# Tuning a minibinder against a flagellar operon protein

The target is a flagellar operon protein from Bacillota.

Target sequence: MEIKNCRKCGKMFNYMDGPQICQGCKAAIEKKFQEVKDFVRDNRTASVAEICEQCDVESKQVQQWIREERLIFADDSPVKISCEKCGAQIKTGRYCDKCKKDTMNNLTAAGRRPEAPVKHEPRGSASHKMHTFNG

Starting binder: SEEEFEEEAKEVIDYLEKIYKPVLGDAEEFRKWLEKGFKEYLKKEGGYERAYYFFLNVAKELMKLVPKEEKEEIEKKMKRYLSKLKDFVEKNQ

Backbone model:
């Protein structure tokens, strides 16, 4: 547990994990999310600009919800965002499917990188040591 | 002991999961892969060191996914978790 300043309001709070945002700001953001979710349900082809205007939210916040896969649009919606890795157009999330697959392959390959050397102990010498350790 | 290393390893896995989820989604298979992987390495000769490098290499790759504004804080916490494993490895050589 660390004490941090909230990136939304600047007040100090007990940071545990996740976004560096205090509980009050989190609650306000969640309230706006429900308003936006309801608006999108009722206005299935609304643009981001329309959402921002009608719900009084910033475009950056709407885009963040899309990247978090919390705000999902109908197939005929004009809303699209870009894969953060390759720029391909996607409807939700941060990476397109290809970049997610490539990333997971990179993670598994990293786990299979050369193992640490298996230790080899030198043979003991006539120096009256029992054994020499590789240390 | 192995049990003590496994306890510290679980904390590392929990934190790696927190970095994984925002970018790649559900982390159930990733967690299973981590748990299986480090335990398999732990059984080999030099197992503590092998498991440590397994986590270190995965963490380094995973840090590439962290947004720039979050990198410093996440890297600091990751280093703290990994240093616990490294210290344990050095004490049990």
């Amino acid at each position: 547990m660390e004490i941090k300043n909230c990136r939304k309001c600047g007040k100090m709070f007990n940071y545990m994990d996740g976004p560096q945002i205090c509980q009050g700001c989190k609650a306000a953001i969640e309230k706006k999310f429900q308003e936006v979710k309801d608006f999108v349900r009722d206005n299935r082809t609304a643009s981001v600009a329309e959402i921002c205007e009608q719900c009084d939210v910033e475009s950056k916040q709407v885009q963040q919800w899309i990247r978090e896969e919390r705000l999902i649009f109908a197939d005929d919606s004009p809303v699209k965002i870009s894969c953060e890795k390759c720029g391909a157009q996607i409807k939700t999330g941060r990476y397109c499917d290809k970049c997610k697959k490539d990333t997971m392959n990179n993670l598994t390959a990293a786990g299979r990188r050369p193992e640490a050397p298996v230790k080899h102990e030198p043979r003991g010498s006539a120096s009256h040591k029992m054994h020499t350790f590789n240390g | 002991s192995e049990e003590e290393f496994e306890e510290e390893a679980k904390e590392v896995i929990d934190y790696l999961e927190k970095i994984y989820k925002p970018v790649l989604g559900d982390a159930e298979e990733f967690r299973k892969w981590l748990e299986k992987g480090f335990k398999e390495y732990l059984k080999k000769e030099g197992g503590y060191e092998r498991a440590y490098y397994f986590f270190l290499n995965v963490a380094k790759e995973l840090m590439k996914l962290v947004p720039k504004e979050e990198k410093e804080e996440i890297e600091k916490k990751m280093k703290r978790y990994l240093s616990k494993l490294k210290d344990f490895v050095e004490k049990n050589q």

All structures and binding effects described here were computed rather than measured.

## 1. Leu62 to Tyr

Swapping Leu62 to Tyr in the binder's third helix was predicted to impair binding. Leucine had rested against target Leu107, whereas tyrosine only grazed target Arg94, and the binder shifted. The larger, more polar ring probably fitted this hydrophobic spot poorly, and the swap was dropped.

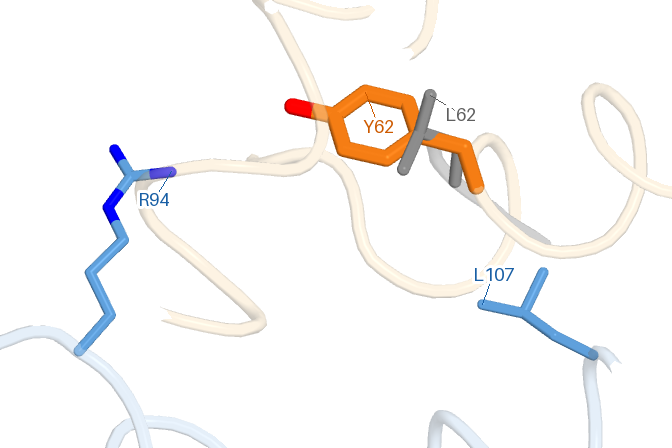
Leu62 to Tyr near target Arg94 and Leu107, with the old side chain gray, the new one orange and target residues blue. Throughout, dashed lines are the polar contacts of just the one model drawn; the text goes by what most predictions agree on, which may be fewer bonds.

## 2. Glu73 to Gln

With Glu73 to Gln in helix 4, predicted affinity was essentially unchanged. Glutamate had formed a salt bridge with target Lys4 but sat near the like-charged target Glu2. Neutral glutamine gave up both attraction and repulsion, which may have cancelled out. The parent sequence stayed.

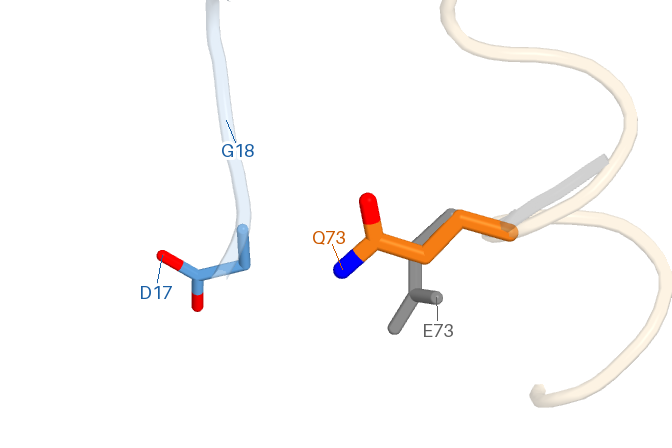
Glu73 to Gln near target Asp17 and Gly18, with the old binder laid onto the new pose.

## 3. Pro67 to Tyr

Pro67 to Tyr, in the loop after helix 3, was predicted to improve binding. Proline had only brushed target Arg94. Tyrosine lay against target Glu84 and Arg94 and hydrogen-bonded to both, suggesting that a ring with a polar tip suited this charged patch. This variant became the parent sequence.

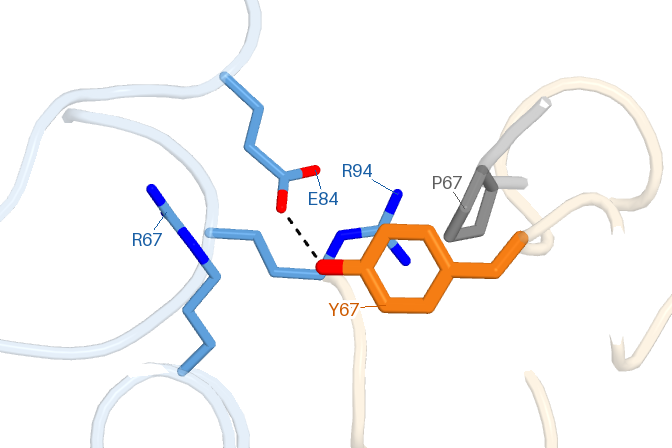
Pro67 to Tyr beside target Arg67, Glu84 and Arg94.

## 4. Lys44 to Glu and Arg50 to Lys

Together, Lys44 to Glu and Arg50 to Lys left predicted affinity about level. Loop position 44 lost a faint contact with target Glu115, while position 50 in helix 3 gained one with target Pro114. Although the binder shifted, both positions seemed peripheral. Neither swap was kept.

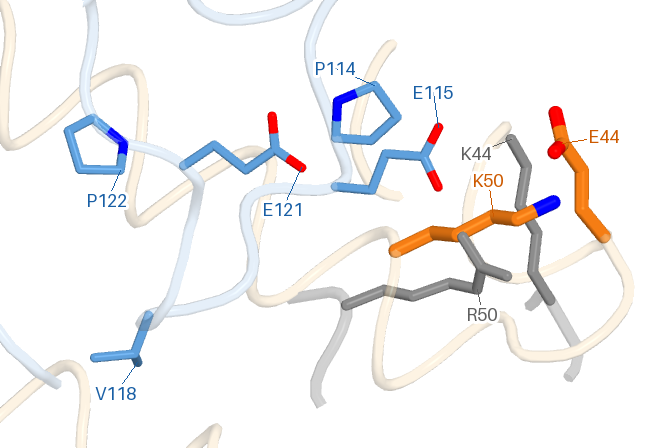
Arg50 to Lys and Lys44 to Glu near target Pro114 and Glu115.

## 5. Leu24 to Phe, Lys44 to Glu, Arg50 to Lys and Tyr81 to Phe

Combining Leu24 to Phe, Lys44 to Glu, Arg50 to Lys and Tyr81 to Phe made little difference to predicted binding. In helix 1, Phe24 retained leucine's contacts with target Tyr95, Lys100 and Thr103 and also reached Met104 and Leu107. However, binder Tyr20 and Phe30 lost target Met104, so the ring may simply have redistributed the packing. Lys50 met target Pro114, while positions 44 and 81 had no lasting contact. The parent sequence stood.

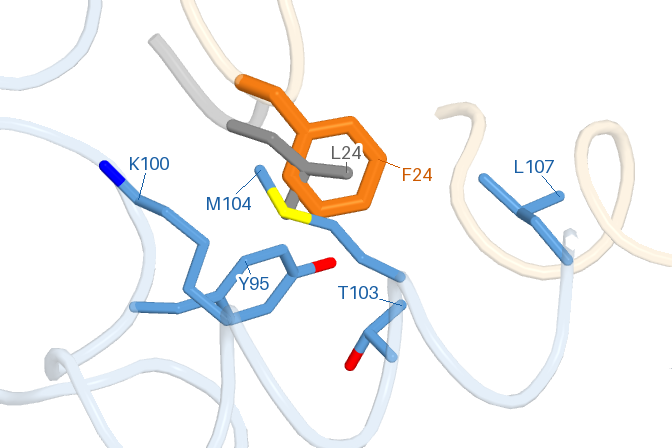
Leu24 to Phe among target Tyr95, Lys100, Thr103, Met104 and Leu107.

## 6. Glu49 to Arg and Leu65 to Ile

Glu49 to Arg with Leu65 to Ile, both in helix 3, was predicted to leave binding much as it was. Ile65 kept target Tyr95 but lost Thr103 and the backbone hydrogen bond to Arg94, while Arg49 merely skimmed target Ala116. The binder moved and its Trp33 reached target Leu107, perhaps compensating. The pair was set aside.

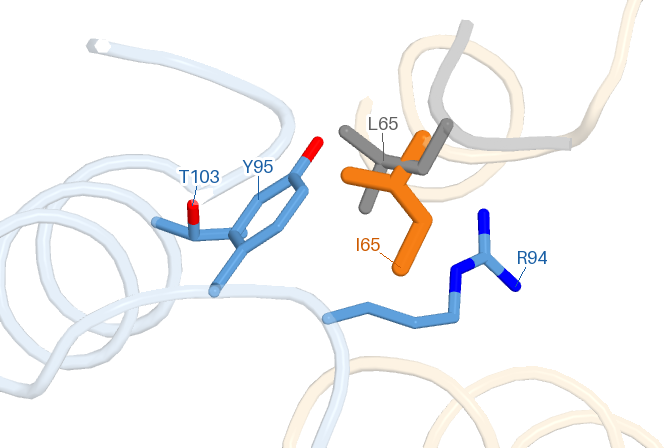
Leu65 to Ile beside target Arg94, Tyr95 and Thr103.

## 7. Lys44 to Glu and Leu65 to Trp

Predicted affinity was lower with Lys44 to Glu and Leu65 to Trp. Tryptophan preserved leucine's contacts and added target Lys85, but the binder shifted and its Val23 lost target Arg94. Since Glu44 had been tolerated in other combinations, the bulky indole was the likelier cause. The variant was discarded.

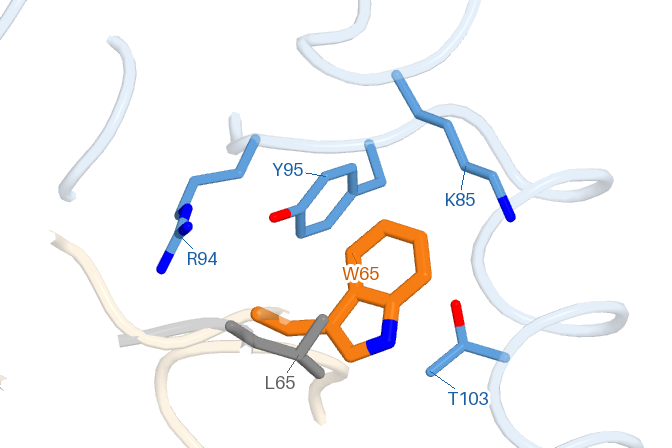
Leu65 to Trp among target Lys85, Arg94, Tyr95 and Thr103.

## 8. Glu45 to Lys

The charge reversal Glu45 to Lys had no clear effect on predicted affinity. Neither side chain at this loop position held on to the target. A salt bridge appeared elsewhere, between binder Lys76 and target Glu2, without evident benefit, and the swap was not retained.

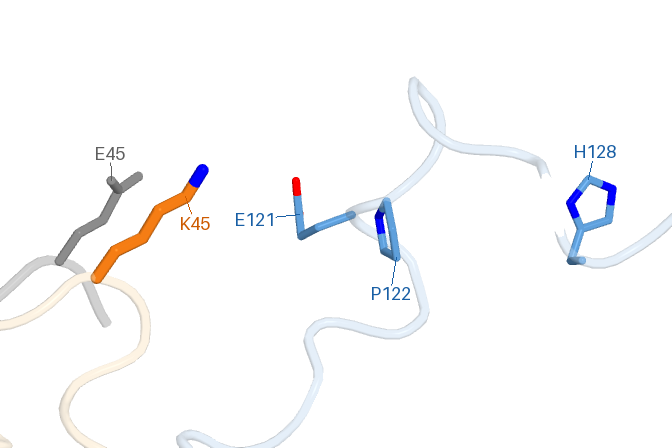
Glu45 to Lys, shown with target Glu121, Pro122 and His128.

## 9. Tyr41 to Arg, Gly46 to Asn, Glu49 to Met and Tyr67 to Ala

A variant carrying Tyr41 to Arg, Gly46 to Asn, Glu49 to Met and Tyr67 to Ala was predicted to destabilize the complex greatly. Arg41 in helix 2 maintained the hydrogen bond to the backbone of target Gly111, and positions 46 and 49 remained unengaged. Ala67 gave up tyrosine's hydrogen bonds and packing with target Glu84 and Arg94, and the binder shifted. That loss plausibly contributed, though no swap was isolated. All were dropped.

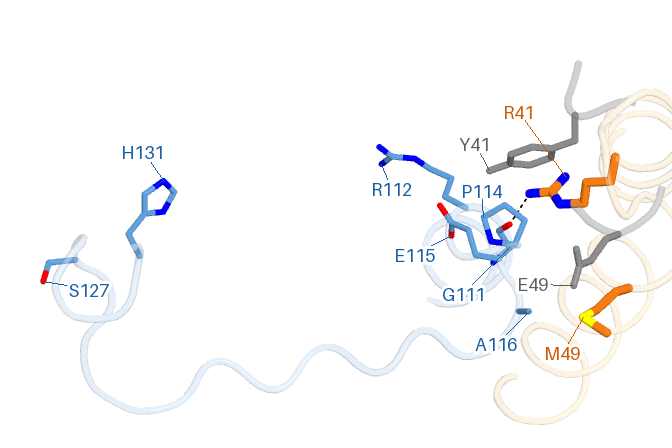
Tyr41 to Arg and Glu49 to Met near target Gly111, Arg112, Pro114 and Ala116.

## 10. Glu49 to Gln and Glu61 to Asp

Pairing Glu49 to Gln with Glu61 to Asp lowered predicted affinity. In helix 3, Glu61 had spanned target Asn106, Leu107 and Ala110, but the shorter aspartate reached only Leu107. Gln49 hardly met the target, and binder Tyr41 lost its hydrogen bond to target Gly111. Either loss could have mattered, and the parent sequence remained.

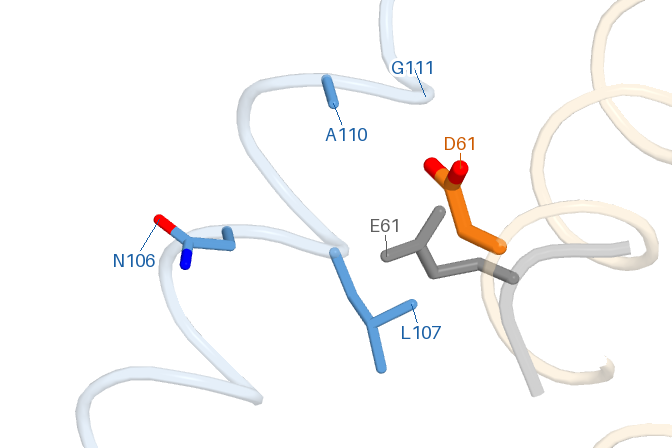
Glu61 to Asp beside target Asn106, Leu107, Ala110 and Gly111.

## 11. Trp33 to Phe, Val58 to Ile, Glu61 to Asn and Leu85 to Met

Predicted binding held roughly steady with Trp33 to Phe, Val58 to Ile, Glu61 to Asn and Leu85 to Met. As the binder shifted, Phe33 in helix 2 kept target Thr108 but lost Gly111, which Ile58 in helix 3 now covered. Asn61 retained only target Ala110, and Met85 stayed out of contact. Shortening position 61 was therefore not always costly. None of these swaps went forward.

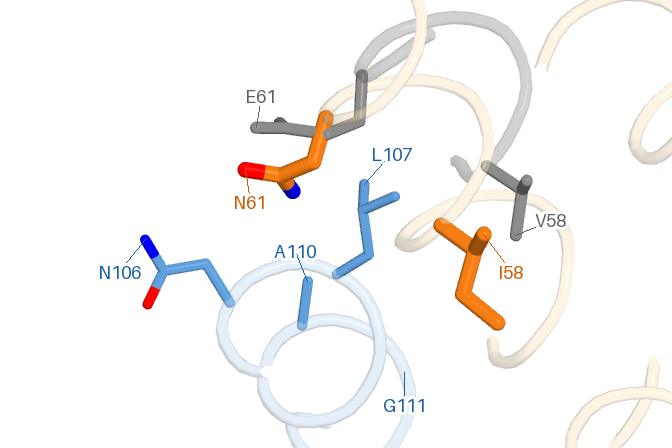
Glu61 to Asn and Val58 to Ile facing target Asn106, Leu107, Ala110 and Gly111.

## 12. Trp33 to Tyr and Leu65 to His

Trp33 to Tyr together with Leu65 to His was predicted to stabilize the complex. Tyr33 lost target Gly111 but stayed against Thr108 and hydrogen-bonded to its backbone. His65 kept leucine's contacts with target Arg94, Tyr95 and Thr103 and added a hydrogen bond to Tyr95. Each ring thus combined packing with a polar bond, a plausible source of the gain, although their shares could not be separated. Both entered the parent sequence.

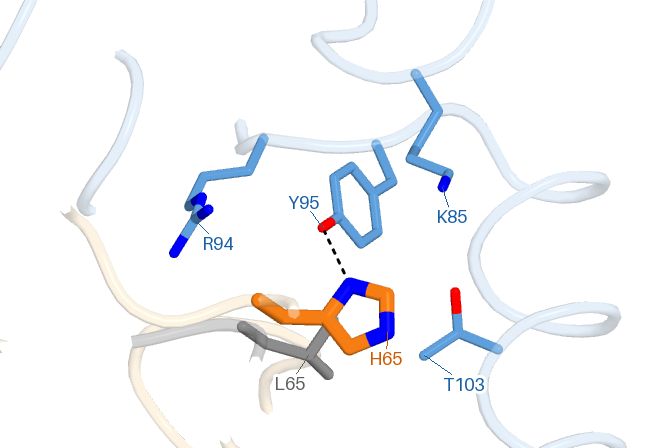
Leu65 to His among target Lys85, Arg94, Tyr95 and Thr103.

## 13. Leu62 to Arg

Leu62 to Arg was predicted to destabilize the complex. It removed the hydrophobic contact with target Leu107 and placed a positive charge near target Arg94. The binder shifted, and helix 1 lost some of its packing. As with tyrosine, leaving Leu107 appeared costly, so leucine stayed.

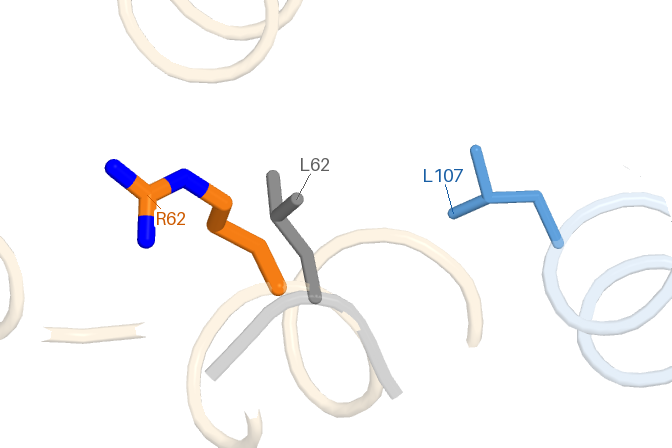
Leu62 to Arg near target Leu107.

## 14. Tyr33 to Phe, Asn57 to Glu, Glu61 to Phe and Leu62 to Lys

Predicted affinity was far lower with Tyr33 to Phe, Asn57 to Glu, Glu61 to Phe and Leu62 to Lys. Positions 33 and 57 lost their hydrogen bonds to the backbone of target Thr108 and Arg113, respectively, and Lys62 left target Leu107. In the displaced binder, Phe33 and Phe61 both found Leu107, but the new packing apparently did not repay those losses. The variant was discarded without any single swap being shown responsible.

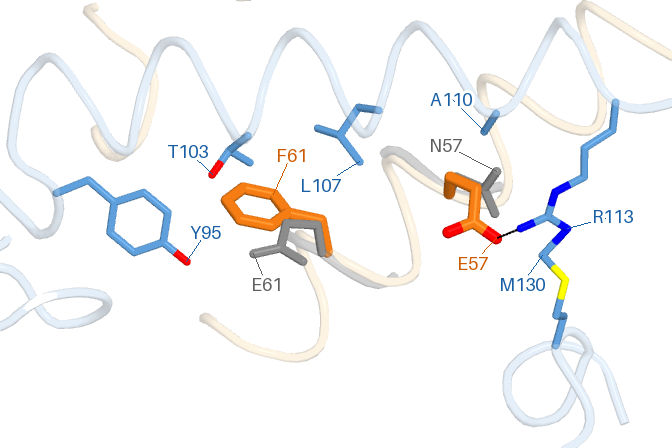
Glu61 to Phe and Asn57 to Glu near target Tyr95, Thr103, Leu107 and Ala110, with the old binder laid onto the new pose.

## 15. Asn57 to Trp and His65 to Leu

Asn57 to Trp with His65 to Leu was predicted to impair binding severely. Trp57 exchanged the hydrogen bond to target Arg113 for packing against Leu107, Arg112 and Pro114, while Leu65 lost target Tyr95. The binder moved, and its Tyr33 and Tyr41 lost their hydrogen bonds to the target backbone. Added bulk may have disturbed this polar network. Neither swap was kept.

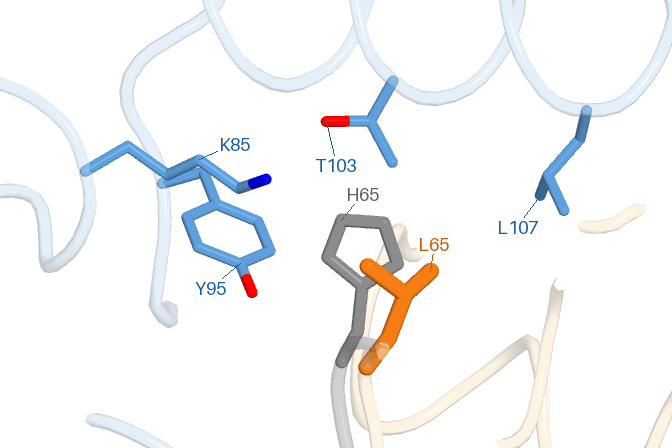
His65 to Leu near target Lys85, Tyr95, Thr103 and Leu107.

## 16. Lys18 to Asn, Tyr41 to Asp, Glu61 to Arg and Tyr67 to Arg

The set Lys18 to Asn, Tyr41 to Asp, Glu61 to Arg and Tyr67 to Arg was predicted to impair binding. Binder Arg67 formed a salt bridge with target Glu84 but approached the target's own Arg67 and Arg94, where repulsion may have offset it. Asp41 lost the bond to target Gly111, Arg61 kept only target Ala110, and Asn18 in helix 1 lost a slight contact with target Asp17. The binder also shifted, leaving the cause uncertain. The parent sequence was retained.

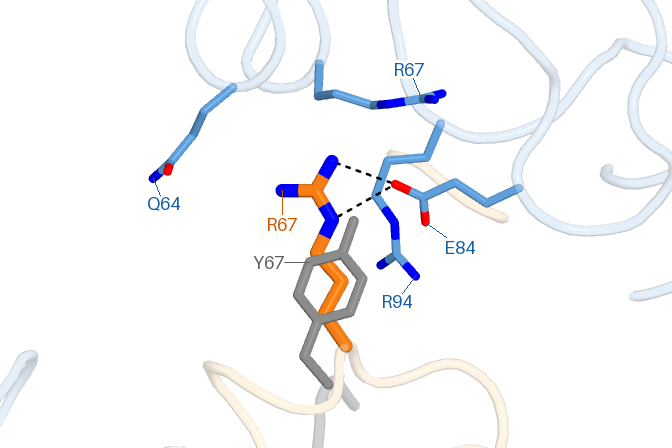
Tyr67 to Arg among target Gln64, Arg67, Glu84 and Arg94.

## 17. Pro22 to Glu, Val23 to Ile, Leu24 to Val and Glu73 to Asn

With Pro22 to Glu, Val23 to Ile, Leu24 to Val and Glu73 to Asn, predicted affinity was higher. In helix 1, Ile23 added target Arg94 to its contact with Tyr95, Val24 retained only target Lys100, and position 22 still just grazed Arg94. Asn73 stayed against target Tyr15, shed the repulsion from Glu2, and replaced the Lys4 salt bridge with hydrogen bonds to Lys4 and Gln20. Because glutamine at 73 had brought no gain, any benefit there probably required more than removing charge. The swaps were carried forward together, with no individual credit.

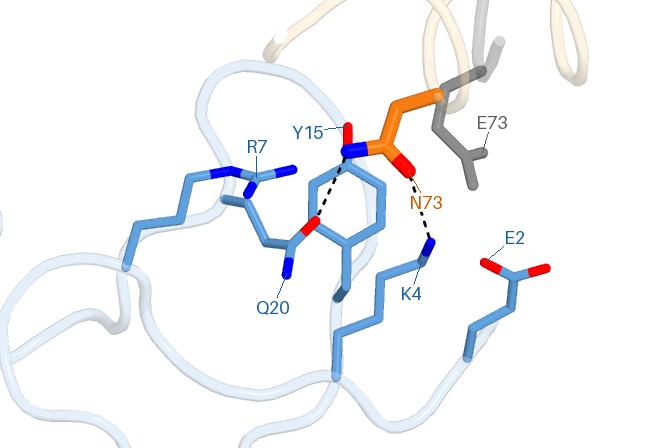
Glu73 to Asn among target Glu2, Lys4, Arg7, Tyr15 and Gln20.

## The resulting design

Variant 17 was the best overall, with a confidently modelled interface and much higher predicted affinity than the starting binder. It combined the swaps of variants 3, 12 and 17.

Final binder: SEEEFEEEAKEVIDYLEKIYKEIVGDAEEFRKYLEKGFKEYLKKEGGYERAYYFFLNVAKELMKHVYKEEKENIEKKMKRYLSKLKDFVEKNQ

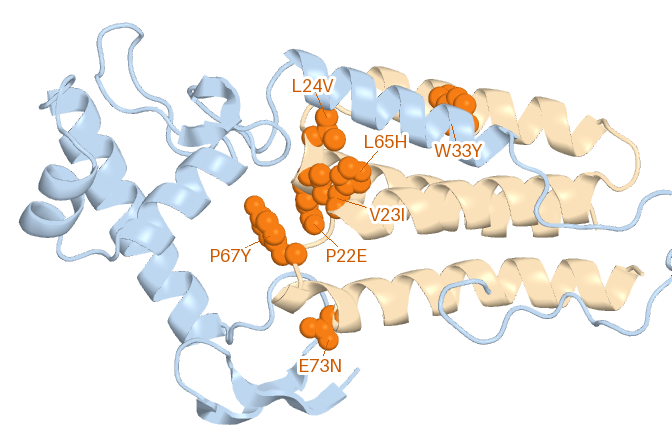
The final complex, with the target pale blue, the binder pale orange and side chains that differ from the start as orange spheres.

## What this target wants from a binder

The predictions favored hydrophobic cover for the target helix around Met104 and Leu107, supplied by binder Tyr20, Phe30 and Leu62. Every replacement of Leu62, whether aromatic or positively charged, came with lower predicted affinity. Alongside, binder Glu61 spanned target Asn106, Leu107 and Ala110, while Ile23 and Val24 offered aliphatic packing to target Arg94, Tyr95 and Lys100.

Around that patch, the predictions favored rings able to hydrogen-bond. The clearest case was binder Tyr67 against target Glu84 and Arg94, the only improvement traced to a single swap. Binder His65 at target Tyr95 and Tyr33 at the Thr108 backbone were supported as a pair, and Tyr41 bonded to the target's Gly111 backbone. Binder Asn73, supported only in combination, provided a small polar partner for target Lys4 and Gln20.

Variants with tryptophan at binder position 57 or 65, arginine at 62 or 67 near target Arg94, or alanine at 67 were disfavored, though most carried other swaps too. Changes at peripheral positions 44, 45, 49 and 50 offered no evident gain. Overall, the predictions favored adding hydrogen bonds while preserving the packing on target Leu107.